# A nanobody interface on a RelE/ParE family toxin

The target was a RelE/ParE family toxin from Betaproteobacteria, the toxic partner in a type II toxin-antitoxin system.

Target sequence, possibly a single domain of the protein: MRYKILAWVKQGNETSEFTEHYDRLDAKGQARCDERLRYLRDQPPHMWKDPHAKKLSWENDKLCQGIYEIRFEAGRVQQRPMGYFGQGSDEFSIMVWATHKGSQYKPSNFCELAKRRFECVCENKCRTEEIEID

Starting nanobody: QVQLVESGGGLVQAGGSLRLSCAASGFDSGYYFMYWYRQAPGKEREWVAAILLLGGATEYADSVKGRFTISRDNAKNTVYLQMNSLKPEDTAVYYCYVDEGGEYWGQGTQVTVSA

Computed backbone of the complex, before any changes:
Amino acid sequence: MRYKILAWVKQGNETSEFTEHYDRLDAKGQARCDERLRYLRDQPPHMWKDPHAKKLSWENDKLCQGIYEIRFEAGRVQQRPMGYFGQGSDEFSIMVWATHKGSQYKPSNFCELAKRRFECVCENKCRTEEIEID
Amino acid sequence: QVQLVESGGGLVQAGGSLRLSCAASGFDSGYYFMYWYRQAPGKEREWVAAILLLGGATEYADSVKGRFTISRDNAKNTVYLQMNSLKPEDTAVYYCYVDEGGEYWGQGTQVTVSA
């Protein structure tokens, strides 16, 4: 295992935003999520690419620097949990669970939101939880 | 404009060492990777090593693990590849690479390891 998967936890909550979205998926969606995370956590970062992941690199959007999205379909919707490598050397930290339909992401401010949450985590003002993948 | 410039290549005998540098300009350090790749004659370009610029995480291809060390000096916007115990099969053009706001490659620096 190359990377431990962490997820942002909203202040006051016991579980991460990731876990909340994961729990709403049906059994097939959860299995796809598990398979995708199990695969990616063992890959070096240059292998975090299509079809399993995508490095966000849109030319005019500095807010998206450093963000990787994890890609899978569940519930007829493209699921896009996304985050950063770091702050620890063996960590990938999921900051936002977005969805993609047509040409649009929801929430539309996903890069700004991910950046703010990751900065908060790096400043030790926000919590994460480890996502265990068996 | 992002610009990557490699240096430090040369001719060295097997068992020897070299240190490559990749000077970067046109972007700031962040939680993203910079990479070394290499391309031997007649072969496809292959990944060698990666470093997370602000987190310090490093990754290596199996063929170089234990022999090569990637490091950075963020004040100088420079990434290094220390190559020890060099073998003839390490002979290649070495490129630095970053994928932030687009794909950016350096011009490459030739490393030649003689038997």
């Amino acid at each position: 295992m190359r990377y431990k998967i962490l997820a942002w936890v909203k202040q006051g909550n016991e579980t991460s935003e990731f876990t909340e979205h994961y729990d709403r998926l049906d059994a097939k969606g959860q299995a796809r999520c598990d398979e995708r995370l199990r695969y990616l956590r063992d890959q070096p970062p240059h292998m975090w690419k299509d079809p399993h992941a995508k490095k966000l690199s849109w030319e005019n959007d500095k807010l998206c620097q450093g963000i990787y999205e994890i890609r899978f379909e569940a519930g007829r919707v493209q699921q896009r949990p996304m985050g950063y490598f770091g702050q620890g050397s063996d960590e990938f930290s999921i900051m936002v669970w977005a969805t993609h339909k047509g040409s649009q992401y929801k929430p539309s401010n996903f890069c700004e939101l991910a950046k703010r949450r990751f900065e908060c985590v790096c400043e030790n003002k926000c919590r994460t939880e480890e996502i265990e993948i068996d | 404009q992002v610009q990557l410039v490699e240096s430090g290549g040369g001719l060295v005998q097997a068992g020897g060492s070299l240190r490559l540098s990749c000077a970067a300009s046109g972007f700031d350090s962040g939680y993203y990777f910079m990479y070394w790749y290499r391309q031997a004659p007649g072969k496809e370009r292959e990944w060698v090593a990666a470093i997370l610029l602000l987190g310090g995480a490093t990754e290596y291809a199996d063929s170089v693990k234990g022999r090569f060390t990637i490091s950075r000096d963020n004040a100088k916007n420079t990434v290094y590849l220390q190559m020890n115990s060099l073998k003839p099969e390490d002979t290649a053009v070495y490129y630095c690479y970053v994928d932030e706001g687009g794909e950016y490659w350096g011009q490459g620096t030739q490393v030649t390891v003689s038997a």

The site combined helical residues (Pro45, His46, Phe118), strand residues (Lys55, Phe85) and neighboring loops. Numbering runs sequentially along each chain and follows no antibody scheme.

In the starting design, binder Phe33 and Leu52 rested on target Phe85, while binder Tyr35 and Trp47 met target His46. Binder Glu59 formed a salt bridge with target Arg2, and CDR3 lay against target Lys55. Each trial altered the incumbent, the best design up to that point, and was compared with it. All structures and outcomes here were computed by a predictive model, and none was measured in a laboratory.

## The edges of the site at Phe118 and Ser89

Trial 1 made the binder replacements Tyr31→Phe/Glu100→Gly. Tyr31, in CDR1, had packed against target Phe118 and Cys122. Glu100, in CDR3, had formed a salt bridge with target Lys55, leaned on Gln65 and hydrogen-bonded to the Gly66 backbone. Computed binding went down sharply, and the complex could not be modelled reliably. Losing either the hydroxyl or the carboxylate might have been responsible.

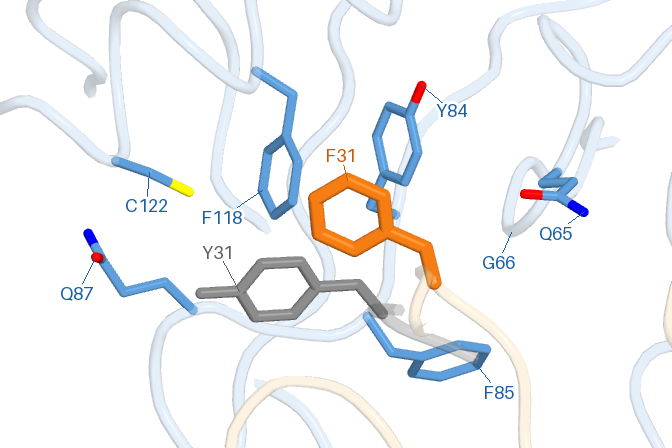
Binder Tyr31→Phe, laid onto the earlier pose near target Phe118 and Cys122, with the old side chain gray, the new one orange and target residues blue. In every panel, a dashed line is a polar contact in that particular model; the description keeps to bonds found in a majority of the models.

Trial 2 tested Ala57→Ile in CDR2, where the alanine had touched target Ser89. Computed binding fell steeply, leaving no dependable pose. The branched side chain may have been hard to accommodate with the loop as it then stood.

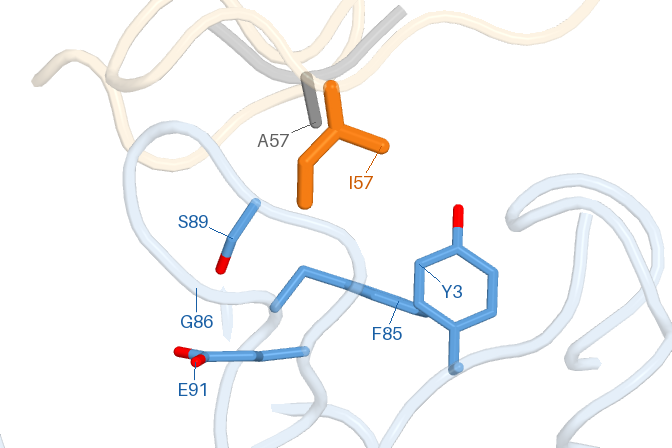
Binder Ala57→Ile near target Tyr3, Phe85 and Ser89.

In trial 3, Tyr31→Ala/Asp99→Ser removed the ring that met target Phe118 and Cys122 and altered a CDR3 residue whose backbone bonded to target Lys55. The result was a large drop in computed binding, with the nanobody's position uncertain. Lost packing surface and lost negative charge near the lysine were both plausible causes.

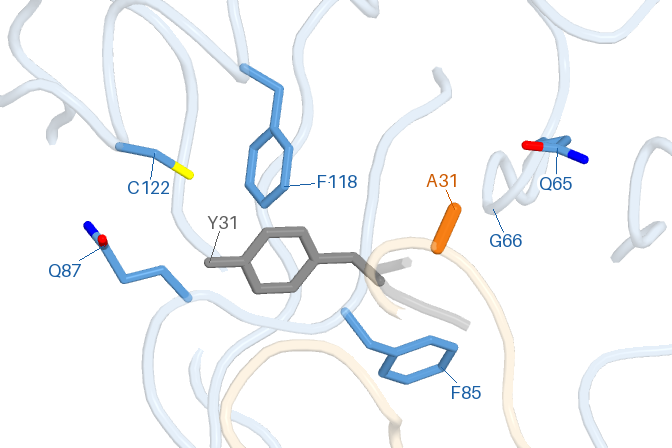
Binder Tyr31→Ala, laid onto the earlier pose near target Phe118 and Cys122.

Trial 4 changed the same tyrosine alone, still beside target Phe118 and Cys122, with Tyr31→Pro. Computed binding went far down, and no trustworthy arrangement emerged. Proline restricts the backbone and lacks an amide hydrogen, so it may have distorted CDR1 as well as removing the ring.

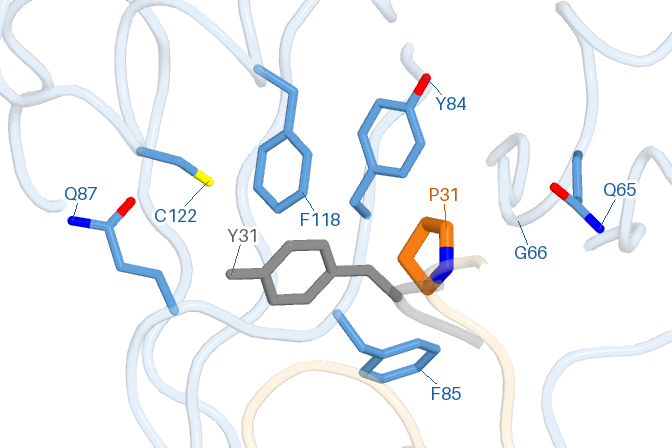
Binder Tyr31→Pro near target Gln65, Phe118 and Cys122.

## CDR3 and the surface around Lys55

Trial 5 combined Asp99→Glu/Gly102→Asn. Asp99 had made its backbone hydrogen bond to target Lys55, and Gly102 had only grazed target Ser57. Computed binding dropped heavily, and the model settled on no clear complex. Charge was preserved, so the added bulk at either position may have disturbed the loop.

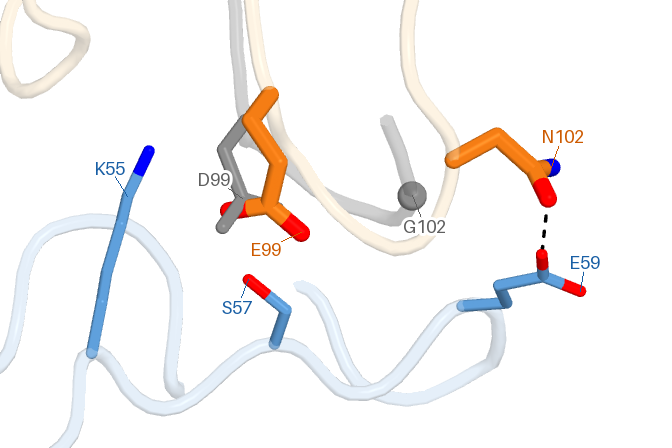
Binder Asp99→Glu/Gly102→Asn near target Lys55, Ser57 and Glu59.

Trial 6, Glu100→Asp, shortened the side chain that reached target Lys55, Gln65 and Gly66 by one methylene. A steep fall in computed binding followed, without a reliable pose. Negative charge alone was evidently insufficient, perhaps because aspartate held it too close to the backbone to reach the same partners.

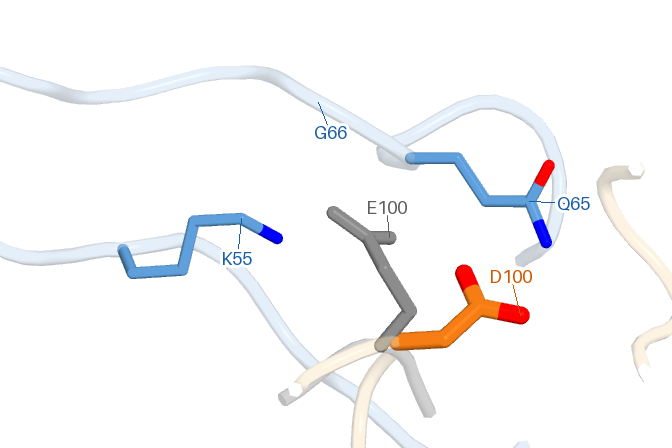
Binder Glu100→Asp, laid onto the earlier pose near target Lys55, Gln65 and Gly66.

Trial 7 paired Leu52→Ile/Gly101→Val. Leu52, in CDR2, had rested on target Phe85, while Gly101 had brushed target Ser57, Trp58 and Glu59. Computed binding went down by a wide margin, and placement became uncertain. Both new residues branch next to the backbone, which could have spoiled the fit on Phe85 or constrained CDR3.

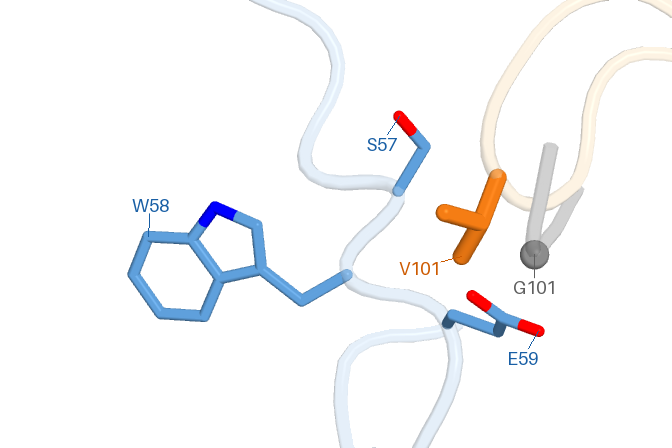
Binder Gly101→Val, laid onto the earlier pose near target Ser57, Trp58 and Glu59.

Trial 8 introduced Gly56→Asn/Glu100→Thr. Gly56, in CDR2, had no persistent partner, whereas Glu100 had engaged target Lys55, Gln65 and Gly66. Computed binding went up, and this variant became the incumbent.

Asn56 made a main-chain hydrogen bond with target Gly86. Thr100 packed on target Trp58 and formed backbone hydrogen bonds with Trp58 and target Glu59. Binder Asp99 took over the salt bridge to Lys55, binder Tyr32 gained Trp58, and binder Glu59 packed on target Tyr3, although Tyr31 left Cys122. The new backbone bonds and the transferred salt bridge probably compensated for the glutamate, but this trial could not divide the credit between the replacements.

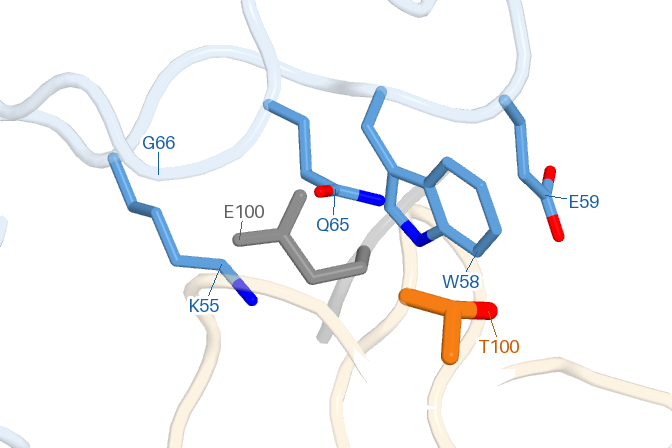
Binder Glu100→Thr among target Lys55, Trp58, Glu59, Gln65 and Gly66.

## The CDR1 aromatics and the CDR2 turn

Trial 9 applied Phe33→Leu to the CDR1 residue that packed on target Pro45 and Phe85. Computed binding declined sharply, and no credible complex was found. Leucine is also hydrophobic, but it probably could not reproduce the broad, flat contact of a phenyl ring with those two target rings.

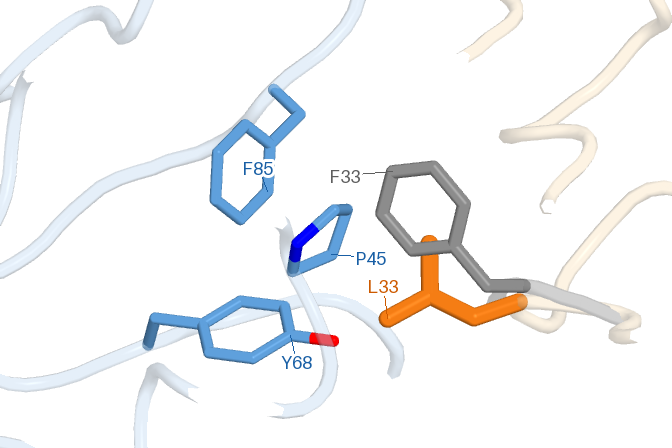
Binder Phe33→Leu, laid onto the earlier pose near target Pro45, Tyr68 and Phe85.

In trial 10, Tyr32→Gly removed a side chain that had lain against target Trp58 and Gln65. Computed binding went down. Gly32 only skimmed target Lys55 and Gly66, while binder Phe27 picked up Trp58 and binder Asp28 picked up Gln65. Binder Asp99 lost its salt bridge, binder Glu59 its packing on Tyr3, and Gly102 a backbone bond to target Glu59. The neighbors apparently made up for the missing ring only in part.

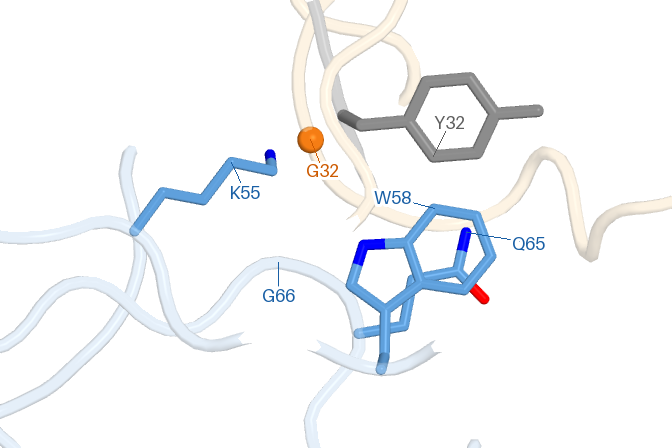
Binder Tyr32→Gly near target Lys55, Trp58, Gln65 and Gly66.

Trial 11 tested Phe33→Tyr/Gly55→Ser, at the ring contacting target Pro45 and Phe85 and at a CDR2 glycine in faint contact with target Gly86. The loss in computed binding was large, and the pose was unresolved. A hydroxyl may have been unwelcome in the nonpolar patch, or the turn may have needed glycine's flexibility.

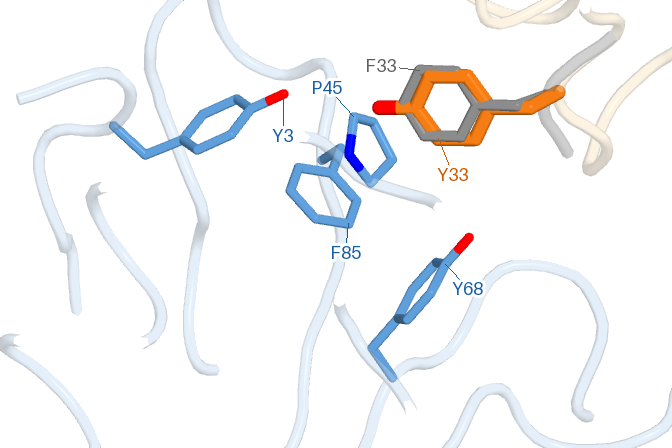
Binder Phe33→Tyr, laid onto the earlier pose near target Tyr3, Pro45, Tyr68 and Phe85.

Trial 12 brought together Met34→Val/Ala57→Ile. Met34, in CDR1, had no lasting target contact, and Ala57 now only brushed target Ser89. Computed binding went down steeply, with no convincing placement. The contacts did not explain this, although position 34 usually faces a nanobody's core, where valine might have altered the support for CDR1.

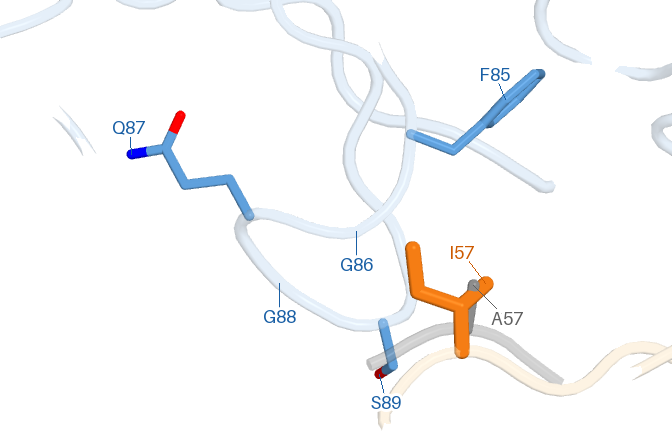
Binder Ala57→Ile, laid onto the earlier pose near target Phe85, Gly86 and Ser89.

Trial 13 made the reversion Asn56→Gly at the residue whose backbone bonded to target Gly86. Computed binding fell far, and a reliable pose disappeared. Only Thr100 distinguished this variant from the starting design, so threonine alone did not account for the gain in trial 8. Asparagine may have helped by biasing the shape of the flexible turn.

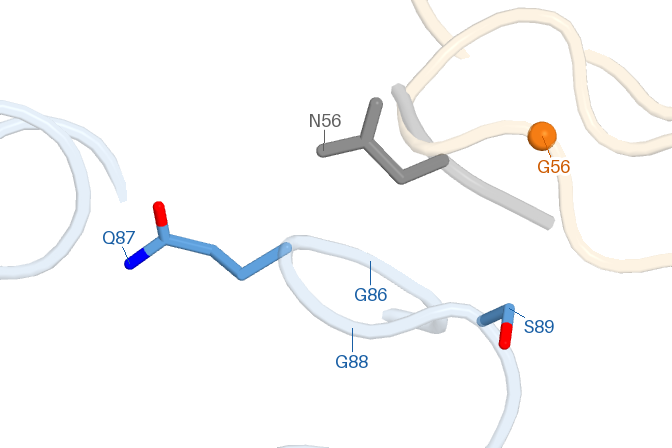
Binder Asn56→Gly beside the target loop from Gly86 to Ser89.

Trial 14 combined Tyr31→Met/Gly102→Val. In the incumbent, Tyr31 packed on target Phe118 and made a backbone hydrogen bond to Gln65, and Gly102 made one to target Glu59. Computed binding dropped greatly, leaving the complex ill defined. Methionine may have been a poor substitute at position 31, or valine too bulky for the CDR3 turn.

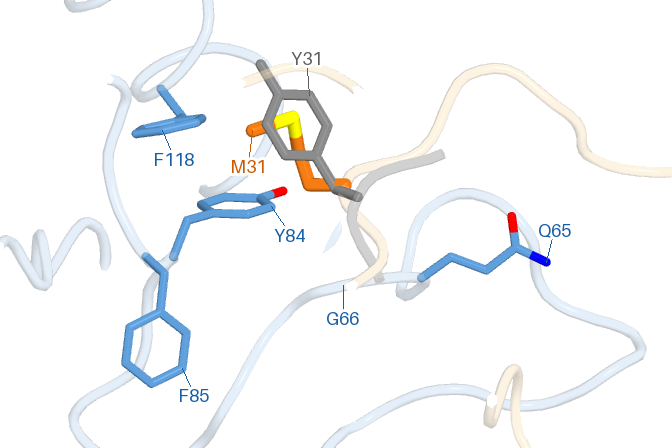
Binder Tyr31→Met near target Gln65, Tyr84, Phe85 and Phe118.

Trial 15 used Tyr31→Asn/Asn56→Gly, changing the residue that met target Gln65 and Phe118 and the one bonded to target Gly86. Computed binding held roughly level, and the incumbent was retained. Asn31 kept the backbone bond to Gln65 and packed on Gln65 and Gly66, Gly56 had no steady partner, and binder Asp28 gained a salt bridge with target Lys62. Since this variant differed from trial 13 only at position 31, Asn31 appeared to offset the loss of Asn56. An aromatic ring was therefore not indispensable there.

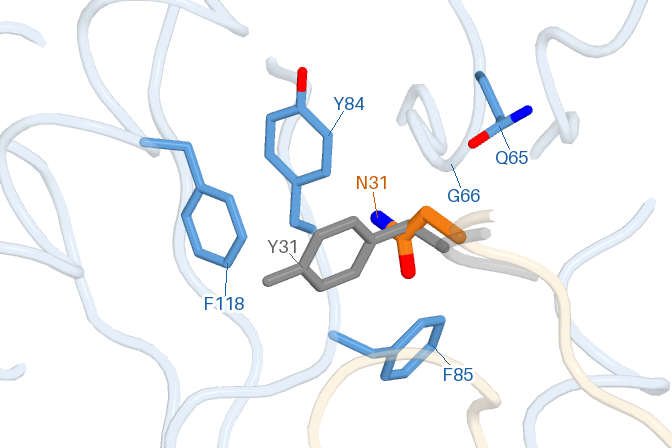
Binder Tyr31→Asn near target Gln65, Gly66 and Phe118.

## The loops on either side of Phe85

Trial 16 made the replacements Ala57→Ile/Thr100→Glu. Ala57 had lain at the margin of target Ser89, while Thr100 had packed on target Trp58 and made backbone bonds to it and to target Glu59. Computed binding went up, making this the new incumbent.

Ile57 packed on target Tyr3, Phe85 and Ser89, and Glu100 recovered its contacts with Lys55, Gln65 and Gly66. Binder Tyr32 left Trp58, binder Glu59 stopped packing on Tyr3, and Asp99 lost its backbone bond to Lys55. Neither replacement was isolated, but the design differed from that of trial 2 only by Asn56. Asparagine thus seemed to let isoleucine reach the aromatic patch, although trial 12 showed that the pair did not suffice with Val34 and Thr100.

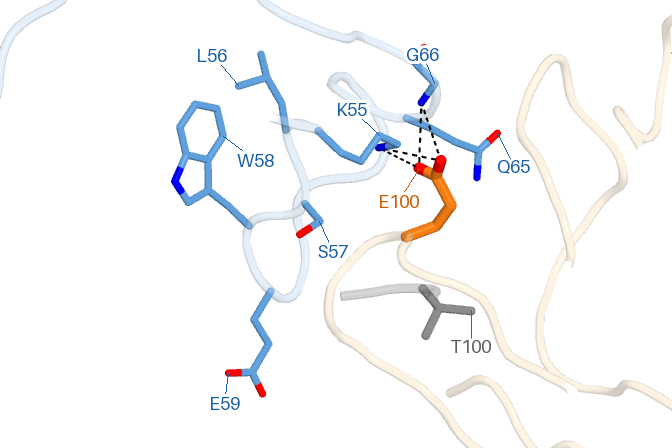
Binder Thr100→Glu near target Lys55, Trp58, Gln65 and Gly66.

Trial 17 tested Gly30→Ser/Phe33→Met in CDR1. Gly30 had no regular partner, and Phe33 still contacted target Pro45 and Phe85. Computed binding went down markedly, and the model gave no dependable complex. Serine may have contributed, but the result agreed with the other replacements at position 33 in suggesting a need for the phenyl ring's shape.

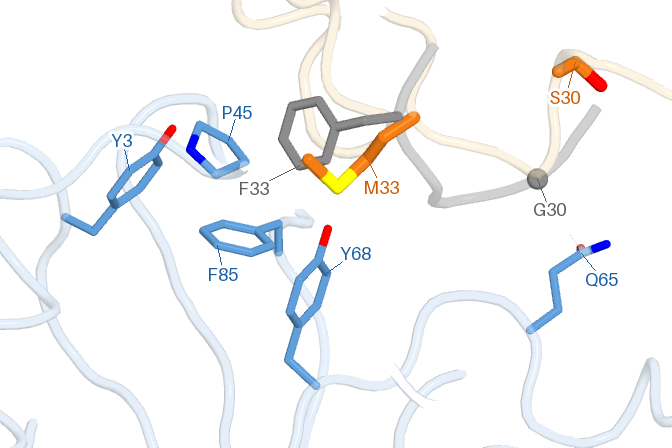
Binder Gly30→Ser/Phe33→Met, laid onto the earlier pose near target Pro45, Gln65 and Phe85.

Trial 18, Gly102→Ala, added a methyl group to a CDR3 residue that only grazed target Ser57. Computed binding rose, and the replacement was kept. Ala102 itself made no steady contact. Binder Tyr31, however, gained packing on target Tyr84, a backbone bond to Gln65 and a hydrogen bond to the Phe85 backbone, while Glu100 lost its packing on Gln65 and its bond to Gly66. The effect was presumably indirect: alanine may have steadied the loop without the bulk of asparagine or valine.

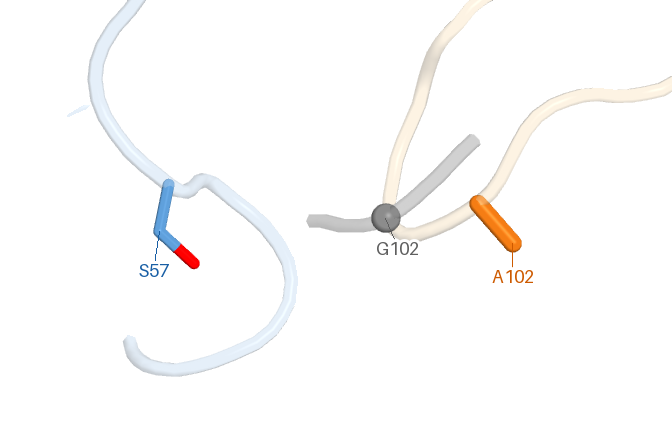
Binder Gly102→Ala near target Ser57.

## The interface as a whole

The best design overall was that of trial 18, which differed from the start by Gly56→Asn/Ala57→Ile/Gly102→Ala. Its computed binding was far higher, and its interface was predicted with confidence.

Final nanobody: QVQLVESGGGLVQAGGSLRLSCAASGFDSGYYFMYWYRQAPGKEREWVAAILLLGNITEYADSVKGRFTISRDNAKNTVYLQMNSLKPEDTAVYYCYVDEGAEYWGQGTQVTVSA

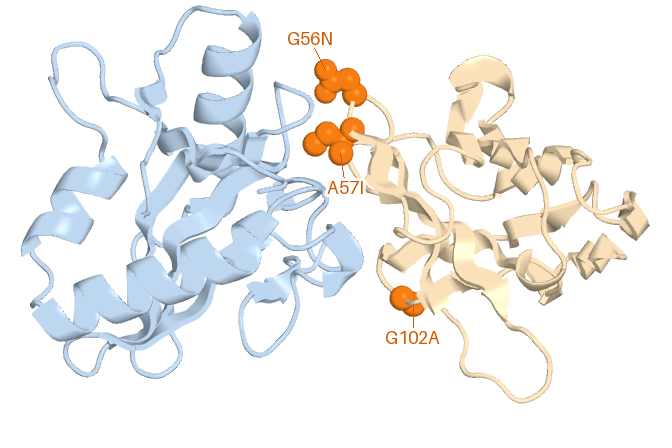
The final complex, with the target pale blue, the binder pale orange and the side chains that differ from the start shown as orange spheres.

The predictions favored a hydrophobic center, with binder Phe33 on target Pro45 and Phe85, and Leu52 and Ile57 also on Phe85. Ile57 was favorable only alongside Asn56 and Glu100, and Asn56 ended up against target Ser89. Binder Tyr35 and Trp47 covered target His46, and binder Glu59 engaged target Arg2 and Tyr3. Those three positions were never varied, nor was framework Lys65, whose positive charge lay close to that of Arg2.

At the edge, the predictions favored side chains able both to pack and to hydrogen-bond. Binder Tyr31 met target Tyr84, Phe85 and Phe118, with asparagine an alternative in one background, and Tyr32 supplied a ring against target Gln65. In CDR3, Asp99 bonded to target Lys55 through its backbone, and Glu100 finally hydrogen-bonded to target Trp58 and Gln65. Threonine could also serve at position 100 given Asn56 or Asn31, and position 102 did best with alanine.

The clearest things to avoid, according to the predictions, were leucine at binder position 33, proline at 31, glycine at 32, aspartate at 100, and isoleucine at 57 next to Gly56. Other replacements of Phe33 and larger residues at 101 or 102 were also suspect, although they were tested only in combination.